Designing a nanobody against a DUF370 domain-containing protein

The target is a DUF370 domain-containing protein from a Bacillota bacterium, and the sequence used may represent just one domain.

Target sequence: MFLHLGGCVVVPLEEVVTIVQIGREASSPDTAAFLKAAEKEGLVMNIAPDQASSATVTTKGVYLSSISAATLSKRARDLAPLRGGPLGATGS

The binder is a 125-residue nanobody (VHH), numbered sequentially along its chain rather than by an antibody scheme.

Starting design: QVQLVESGGGLVQAGGSLRLSCAASGRTSSINYMGWFRQAPGKEREFVAAIRLSGGSTYYADSVKGRFTISRDNAKNTVYLQMNSLKPEDTAVYYCAADDSTIFGGGYDELYDYWGQGTQVTVSS

The two are predicted to dock like this:
């Protein structure tokens, strides 16, 4: 199963660790510091250089997408039966 | 290296307005975010506002929303903070800050690498 991040970019859902909101308030200083460190190590692929709204953290790297973290999380949850559970586990 | 120079501070009456400027020089092509922090005597430095230099997205602390406006002049590598409806509690040293990351660091001053010297804003009661 693949999570579509926009454009022609997909990632294997099994590689997704977390999806975080960016381009607004960062979720925490530790999360922001992690993402900045990954960028300095060349592990960040910026799919939407002027419009990044979310970061998808995977075991292979970080993808910046113009698609919101909320939308990508919903897409991942809609795929989750093949992974054995929903990301974010909200039950709504 | 990036240098940031603030200007526009001063003394203003409560209810008045003031416009701060921050000019960036040096390796400015790598700068993605610029913003403002402030520090009142005896308080921790706090986030005020930030702008993404590409695309123009803006971010504000709740305490200044609706009163302050951040804007940019891309041709001059300059950002502005228009401060309206000023209150005595806005009295502080205002610092310009910049970040070369494409990832917004939020209102956390430890995540900004470049800082100006600060400009004093005093709002008389």
């Amino acid at each position: 199963m693949f999570l579509h991040l926009g454009g022609c970019v997909v990632v294997p859902l099994e590689e997704v660790v977390t999806i975080v909101q960016i381009g607004r308030e960062a979720s925490s200083p530790d999360t922001a510091a992690f993402l900045k460190a990954a960028e300095k190590e060349g592990l960040v692929m910026n799919i939407a250089p002027d419009q990044a709204s979310s970061a998808t953290v995977t075991t292979k790297g970080v993808y910046l997408s113009s698609i919101s973290a909320a939308t990508l999380s919903k897409r991942a949850r809609d795929l989750a039966p093949l992974r054995g559970g929903p990301l974010g586990a909200t039950g709504s | 290296q990036v240098q940031l120079v603030e200007s526009g501070g001063g003394l203003v009456q409560a209810g008045g307005s003031l416009r701060l400027s921050c000019a960036a020089s040096g390796r400015t092509s790598s700068i993605n975010y610029m913003g403002w922090f402030r520090q009142a005597p005896g308080k921790e430095r706090e986030f005020v506002a930030a702008i993404r230099l590409s695309g123009g997205s803006t971010y504000y602390a709740d305490s200044v929303k609706g009163r302050f406006t951040i804007s940019r002049d891309n041709a001059k590598n300059t950002v502005y903070l228009q401060m309206n409806s000023l209150k005595p509690e806005d009295t502080a040293v205002y610092y310009c800050a910049a970040d070369d990351s494409t990832i917004f660091g939020g209102g956390y001053d430890e995540l900004y690498d470049y800082w100006g010297q600060g400009t004093q804003v005093t709002v008389s009661s």

The target's site includes a loop from I22 to S28, a helical stretch from P29 to E39, strand residues V44, N46 and L64, and a second loop bearing D50 and Q51. All structures here are computed models, and all outcomes are predictions rather than measurements. Each trial makes substitutions in the incumbent, the best design so far, and is compared with it.

What does D99→N/Y108→F do to the starting design? In the binder's CDR3, D99 forms a salt bridge with target K36, and Y108 rests against target S28 and P29. Predicted affinity is lower, and the variant cannot be placed reliably on the target. A charge and a hydroxyl disappear together, so this trial cannot assign the loss to either.

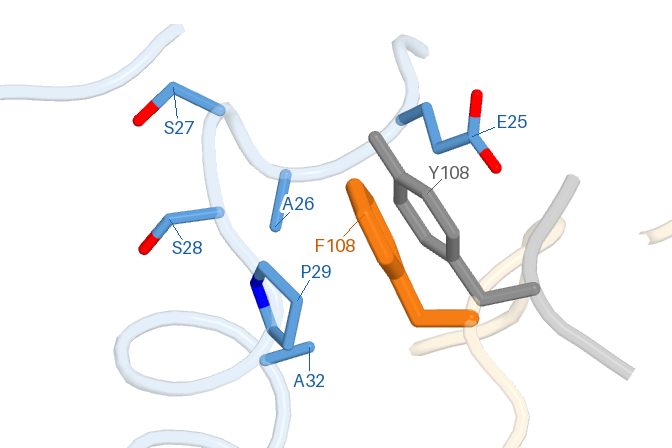
Y108→F beside target E25 to P29 and A32, with the old side chain gray, the new one orange and target residues blue. Throughout, dashed lines are the polar contacts of just the one model drawn; the text counts only contacts that most of the models share.

How does Y59→T/L111→Q fare? Y59 in CDR2 lies against target R24, while L111 in CDR3 covers target A32 and A33 and hydrogen-bonds to K36 through its backbone. The variant is a poorer predicted binder, with an uncertain binding position. Both substitutions give up nonpolar surface, and either could be responsible.

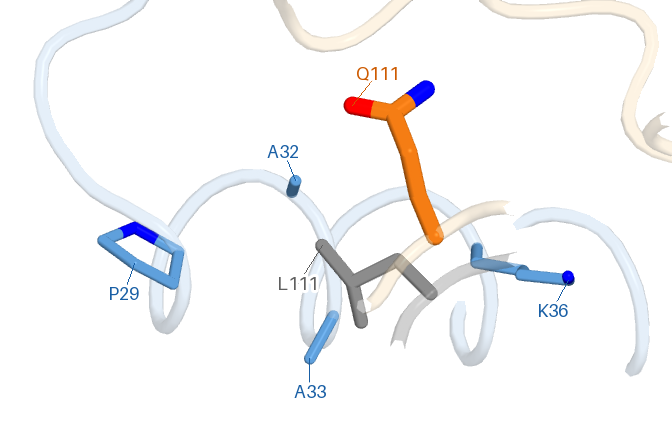
L111→Q with target P29, A32, A33 and K36.

What comes of G105→A, which adds a methyl group to a CDR3 glycine that only grazes target A26 and A32? Predicted affinity is about the same, so the starting design remains the incumbent. The alanine makes no lasting contact, although binder F104 now meets target A26. There seems to be room for a methyl here, but little for it to do.

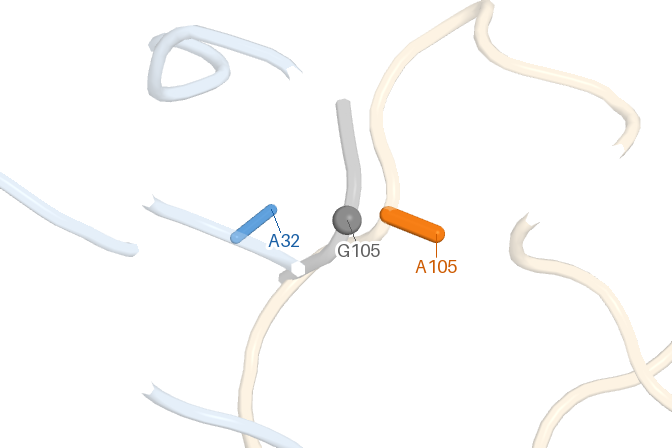
G105→A near target A32.

What happens with D99→N alone, at the aspartate paired with target K36? The modelled interaction gets weaker, and no dependable arrangement of the complex emerges. Asparagine is nearly the same size but neutral, which suggests that the charge is what counts. This substitution could account for the first trial's loss, leaving the effect of Y108→F unresolved.

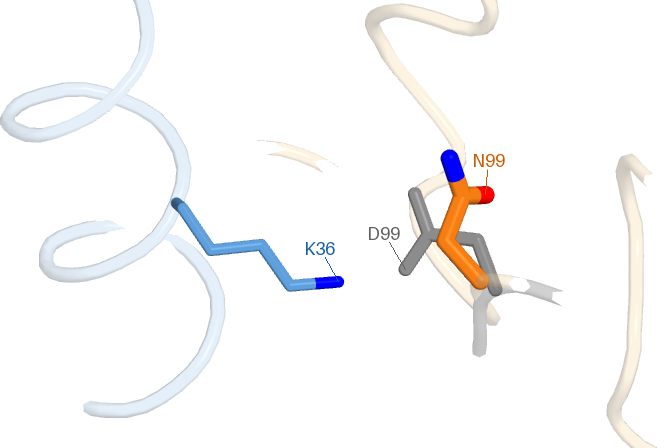
D99→N beside target K36.

In CDR2, S54 hydrogen-bonds to target D50. What follows from S54→N? The score is essentially level, and the incumbent stays. Asparagine makes a hydrogen bond to the same aspartate, so one polar group apparently stands in for another.

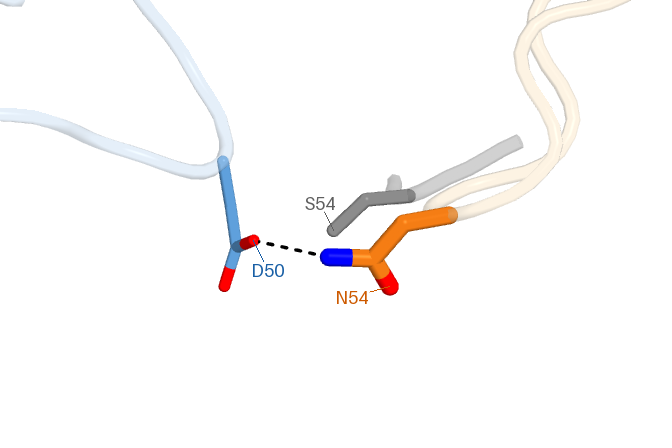
S54→N beside target D50.

What is the effect of Y108→D, on the ring that leans against target S28 and P29? The variant is predicted to bind worse, and its placement is unreliable. Proline offers a nonpolar face that suits an aromatic ring, and a short, charged aspartate probably cannot cover it.

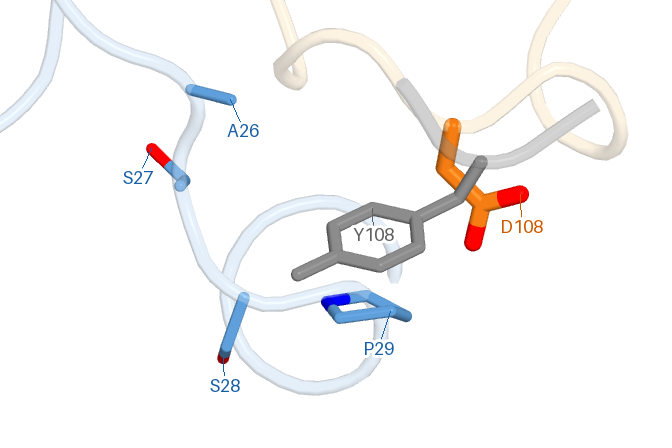
Y108→D with target A26, S27, S28 and P29.

How does G105→A/G107→S compare? Of these two CDR3 glycines, G105 brushes target A26 and A32, while G107 has no consistent contact. The pair is superior by the score, and both substitutions enter the incumbent. S107 hydrogen-bonds to target E25 through both its backbone and its side chain, while A105 still has no steady partner. Since G105→A alone made little difference, the serine is the likely source of the gain, though it is not tested without the alanine.

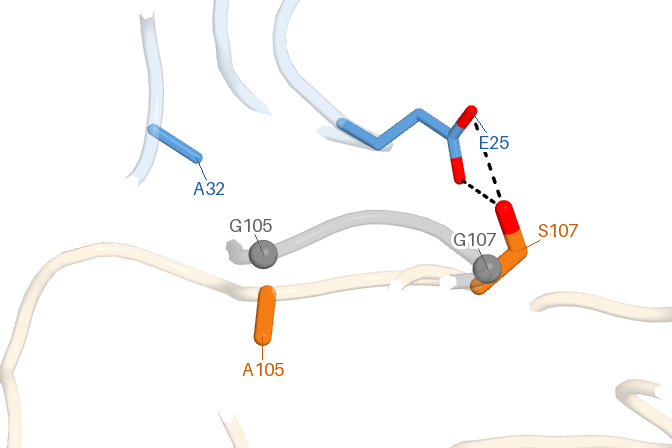
G105→A/G107→S with target E25 and A32.

What does S54→A do, by removing the hydroxyl that bonds to target D50? Predicted binding hardly changes, and the substitution is not kept. Alanine only skims D50, and a salt bridge appears elsewhere, between binder D113 and target K40. With serine, asparagine and alanine all performing similarly, this hydrogen bond seems dispensable.

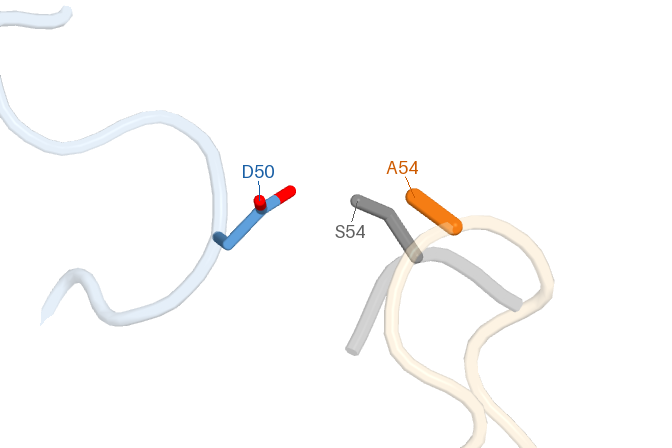
S54→A near target D50.

A105 has no regular contact with the target. What is the result of enlarging it through A105→I? Predicted affinity is lower. The isoleucine reaches target K36 and binder R52 gains a salt bridge with target D50, but binder S101 loses its own packing against K36. A bulky, branched residue may crowd the loop where glycine and alanine fit, so new contacts need not mean a better design.

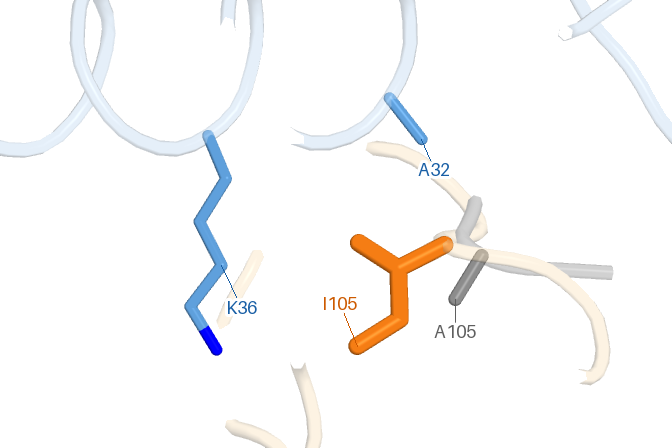
A105→I with target A32 and K36.

In CDR3, I103 nestles against target L35 and L64. How does I103→Q turn out? The variant is a much poorer predicted binder, and the model cannot settle on a complex. The two leucines form a hydrophobic patch, where a polar amide would probably give up water without finding hydrogen-bond partners in return.

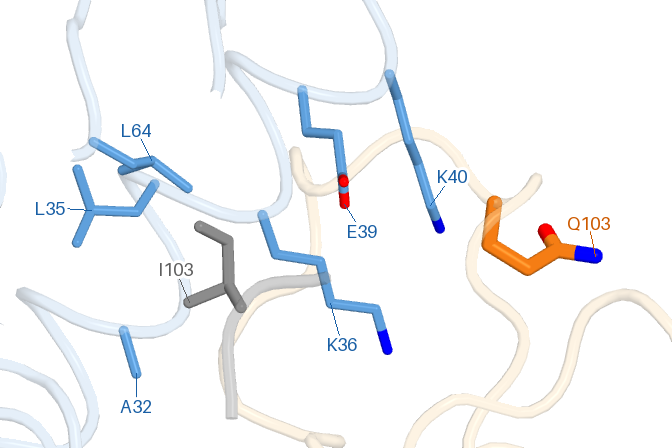
I103→Q laid onto the earlier design's pose, with target A32, L35, K36, E39, K40 and L64.

In the incumbent, Y108 lies against target E25, S28, P29 and A32, and hydrogen-bonds to E25 and the backbone of A26 and S28. What does Y108→K bring? The modelled interaction gets far weaker, with no trustworthy binding position. Lysine could in principle pair with E25, but like aspartate it lacks the broad ring and hydroxyl that appear to fit this loop.

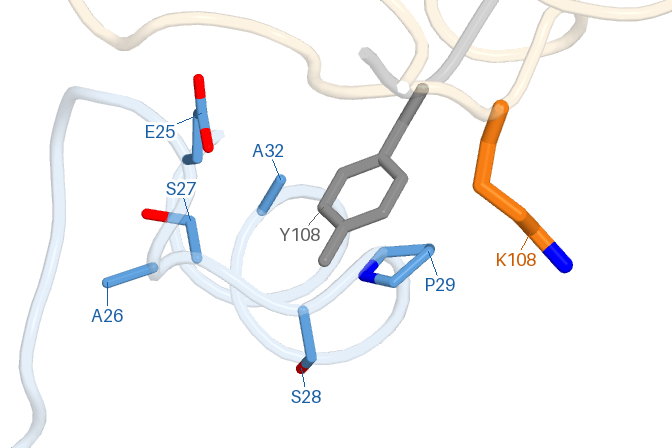
Y108→K with target E25 to P29 and A32.

What about Y59→M? This CDR2 tyrosine now contacts target G23 and R24 and hydrogen-bonds to the G23 backbone. Predicted affinity is roughly unchanged, and the incumbent keeps its tyrosine. Methionine rests against target E25 instead, and binder S54 loses its bond to target D50. The ring seems replaceable, at least by another sizeable side chain.

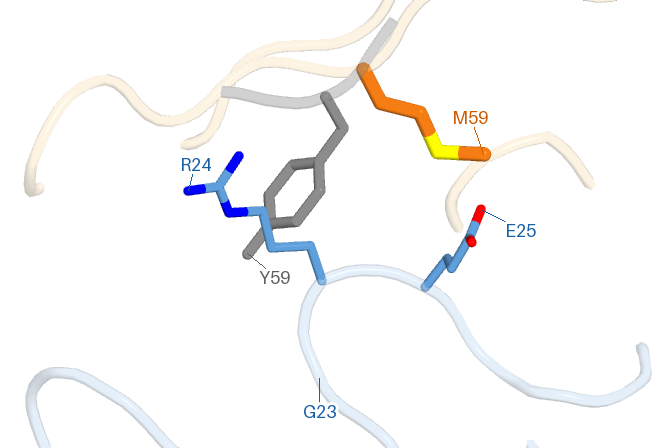
Y59→M with target G23, R24 and E25.

How does the design respond to L111→E, at the leucine that covers target A32 and A33 and makes a backbone bond to K36? It is predicted to bind far worse, and its position on the target becomes uncertain. Although glutamate might seem a partner for K36, it probably puts a charge against two alanine methyl groups that cannot compensate for lost water.

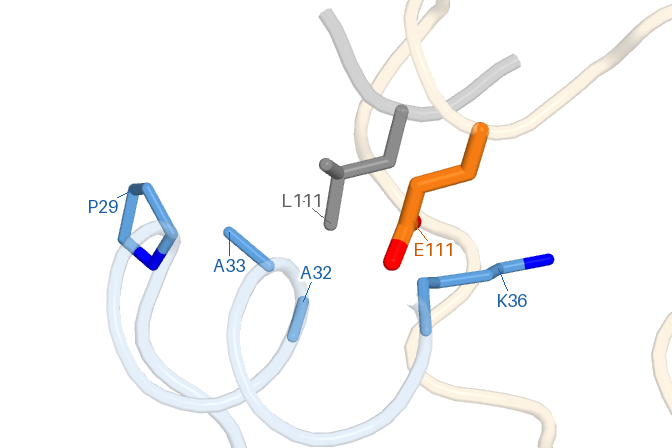
L111→E with target P29, A32, A33 and K36.

F104 in CDR3 sits against target R24. What does F104→K change? The variant is far inferior by the score and yields no convincing complex. A plausible reason is that lysine brings a positive charge close to the arginine, where an uncharged side chain could lie comfortably.

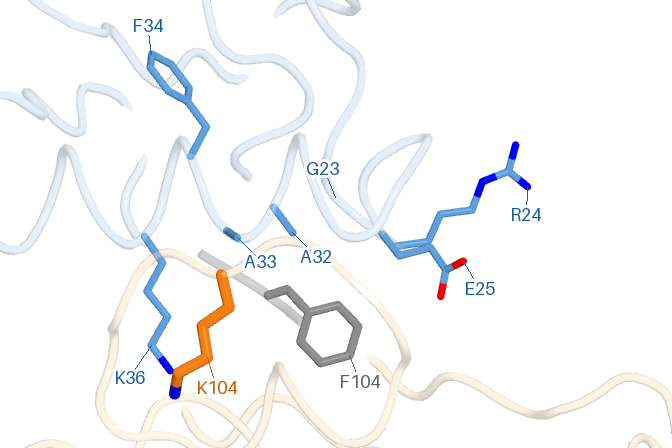
F104→K laid onto the earlier design's pose, with target G23, R24, E25, A32, A33, F34 and K36.

How does Y108→V perform, putting a small hydrophobic residue in place of the tyrosine that spans target E25 to P29 and reaches A32? Predicted affinity is much lower, and the binding arrangement is again unresolved. Valine has neither the reach nor the hydroxyl of tyrosine. Acidic, basic and small nonpolar replacements have all lost ground, suggesting that tyrosine's particular shape and chemistry matter.

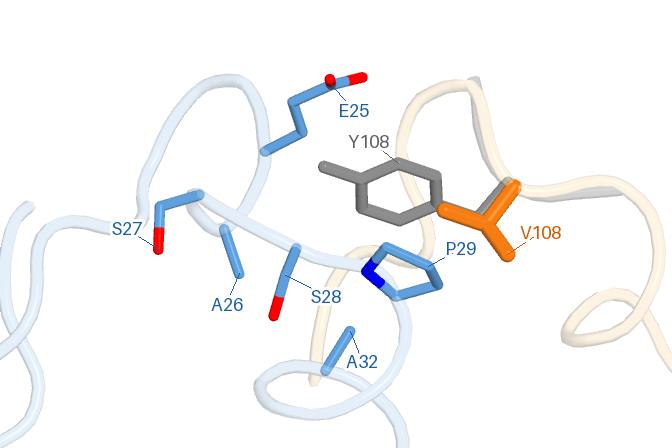
Y108→V laid onto the earlier design's pose, with target E25 to P29 and A32.

What happens with F104→P, exchanging the aromatic ring beside target R24 for proline? The variant is a better predicted binder and becomes the incumbent. Proline keeps the contact with R24. In CDR2, R52 now meets target Q51 and S57 hydrogen-bonds to it, while S54 loses its bond to target D50. Unlike lysine, proline is uncharged, and its restricted backbone may help hold CDR3 in a suitable shape.

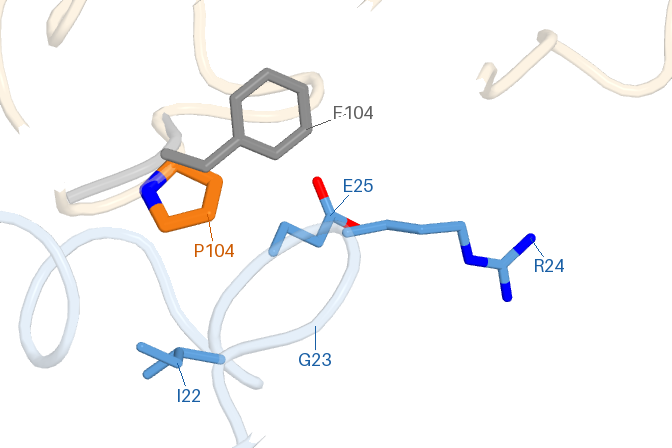
F104→P with target I22, G23, R24 and E25.

I103 now touches target L35, K36 and L64. What is the outcome of I103→M? The modelled interaction gets much weaker, and the complex cannot be predicted with confidence. Methionine is nonpolar, so hydrophobicity alone is apparently not enough. Both it and glutamine are longer and more flexible than isoleucine, whose compact, branched shape may be what fits this patch.

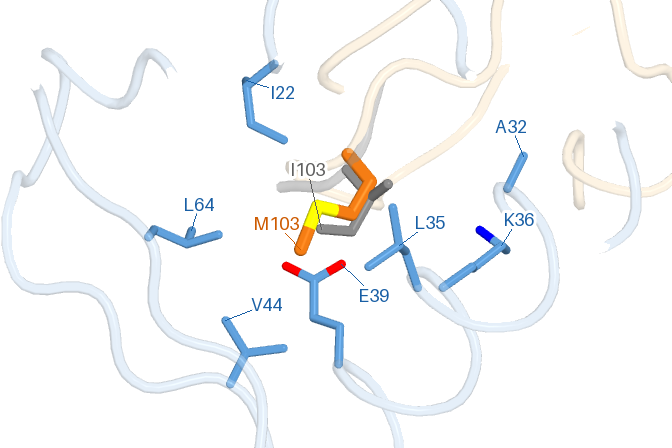
I103→M with target I22, A32, L35, K36, E39, V44 and L64.

T102 in CDR3 hydrogen-bonds to target E39 through both backbone and side chain. What does T102→I do? Predicted affinity is higher, and the substitution joins the incumbent. The side-chain bond disappears, but the backbone bond survives, and isoleucine reaches target N46 and L64. It retains threonine's branching while extending the nonpolar contact beside binder I103, which probably outweighs the lost hydrogen bond.

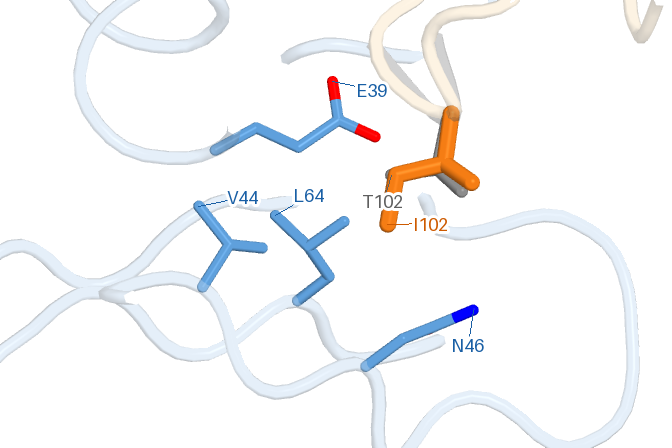
T102→I with target E39, V44, N46 and L64.

How does L111→R fare, at the leucine lying over target A32 and A33 with its backbone bonded to K36? It is a far poorer predicted binder, so the incumbent stands. Arginine keeps the backbone bond but leaves the alanines and lies against K36, bringing two positive charges together. Binder P104 gains contact with target G23, while Y59 loses its contacts with target E25 and S107 loses its backbone bond there. Repulsion may contribute, but glutamate also fared badly, so the shared cause is more likely the loss of a nonpolar fit.

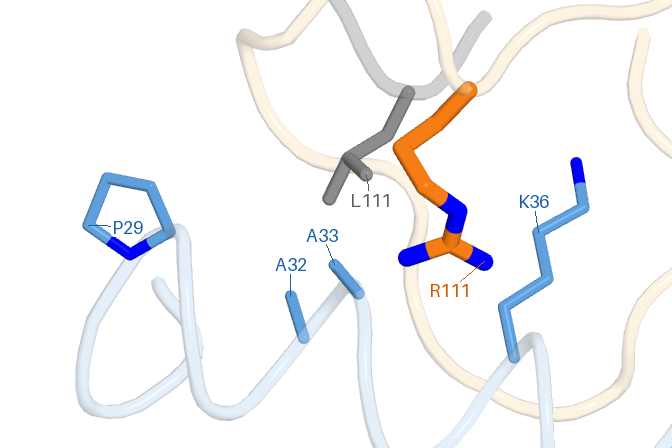
L111→R with target P29, A32, A33 and K36.

The best design overall carries T102→I/F104→P/G105→A/G107→S. It is predicted to bind far better than the starting design, and its interface is modelled with confidence.

Final design: QVQLVESGGGLVQAGGSLRLSCAASGRTSSINYMGWFRQAPGKEREFVAAIRLSGGSTYYADSVKGRFTISRDNAKNTVYLQMNSLKPEDTAVYYCAADDSIIPAGSYDELYDYWGQGTQVTVSS

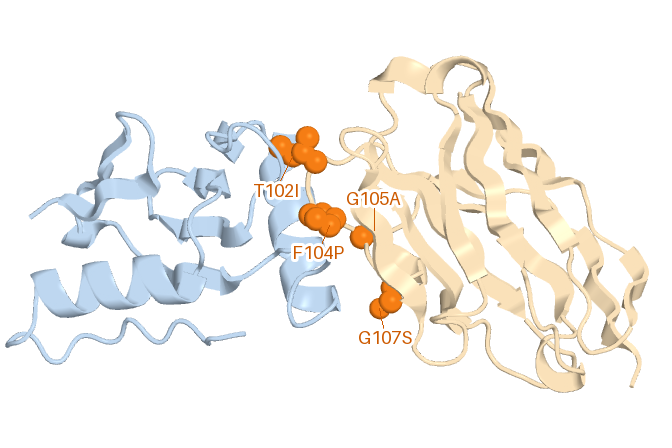
The whole final complex, with the target pale blue, the binder pale orange and side chains that differ from the start shown as orange spheres.

The predictions favor a binder whose CDR3 carries most of the interface. Against the target's helix and strands, they favor isoleucine at 102 by N46 and L64, isoleucine at 103 by L35 and L64, and leucine at 111 over A32 and A33. Around this nonpolar core, the binder's acidic D99 pairs with target K36, while S101 and the backbone of 102 hydrogen-bond to target E39.

Along the target's loop from I22 to S28, the models favor proline at 104 against I22 and R24, serine at 107 to bond with E25, and tyrosine at 108 to bond with the loop backbone and cover P29. CDR2 adds contacts with target R24, E25 and Q51, and appears more forgiving, accepting asparagine or alanine at 54 and methionine at 59. The changes to avoid, by these predictions, are neutralizing 99, putting a long, flexible side chain at 103, placing a positive charge at 104, adding bulk at 105, removing the ring at 108 and introducing either charge at 111.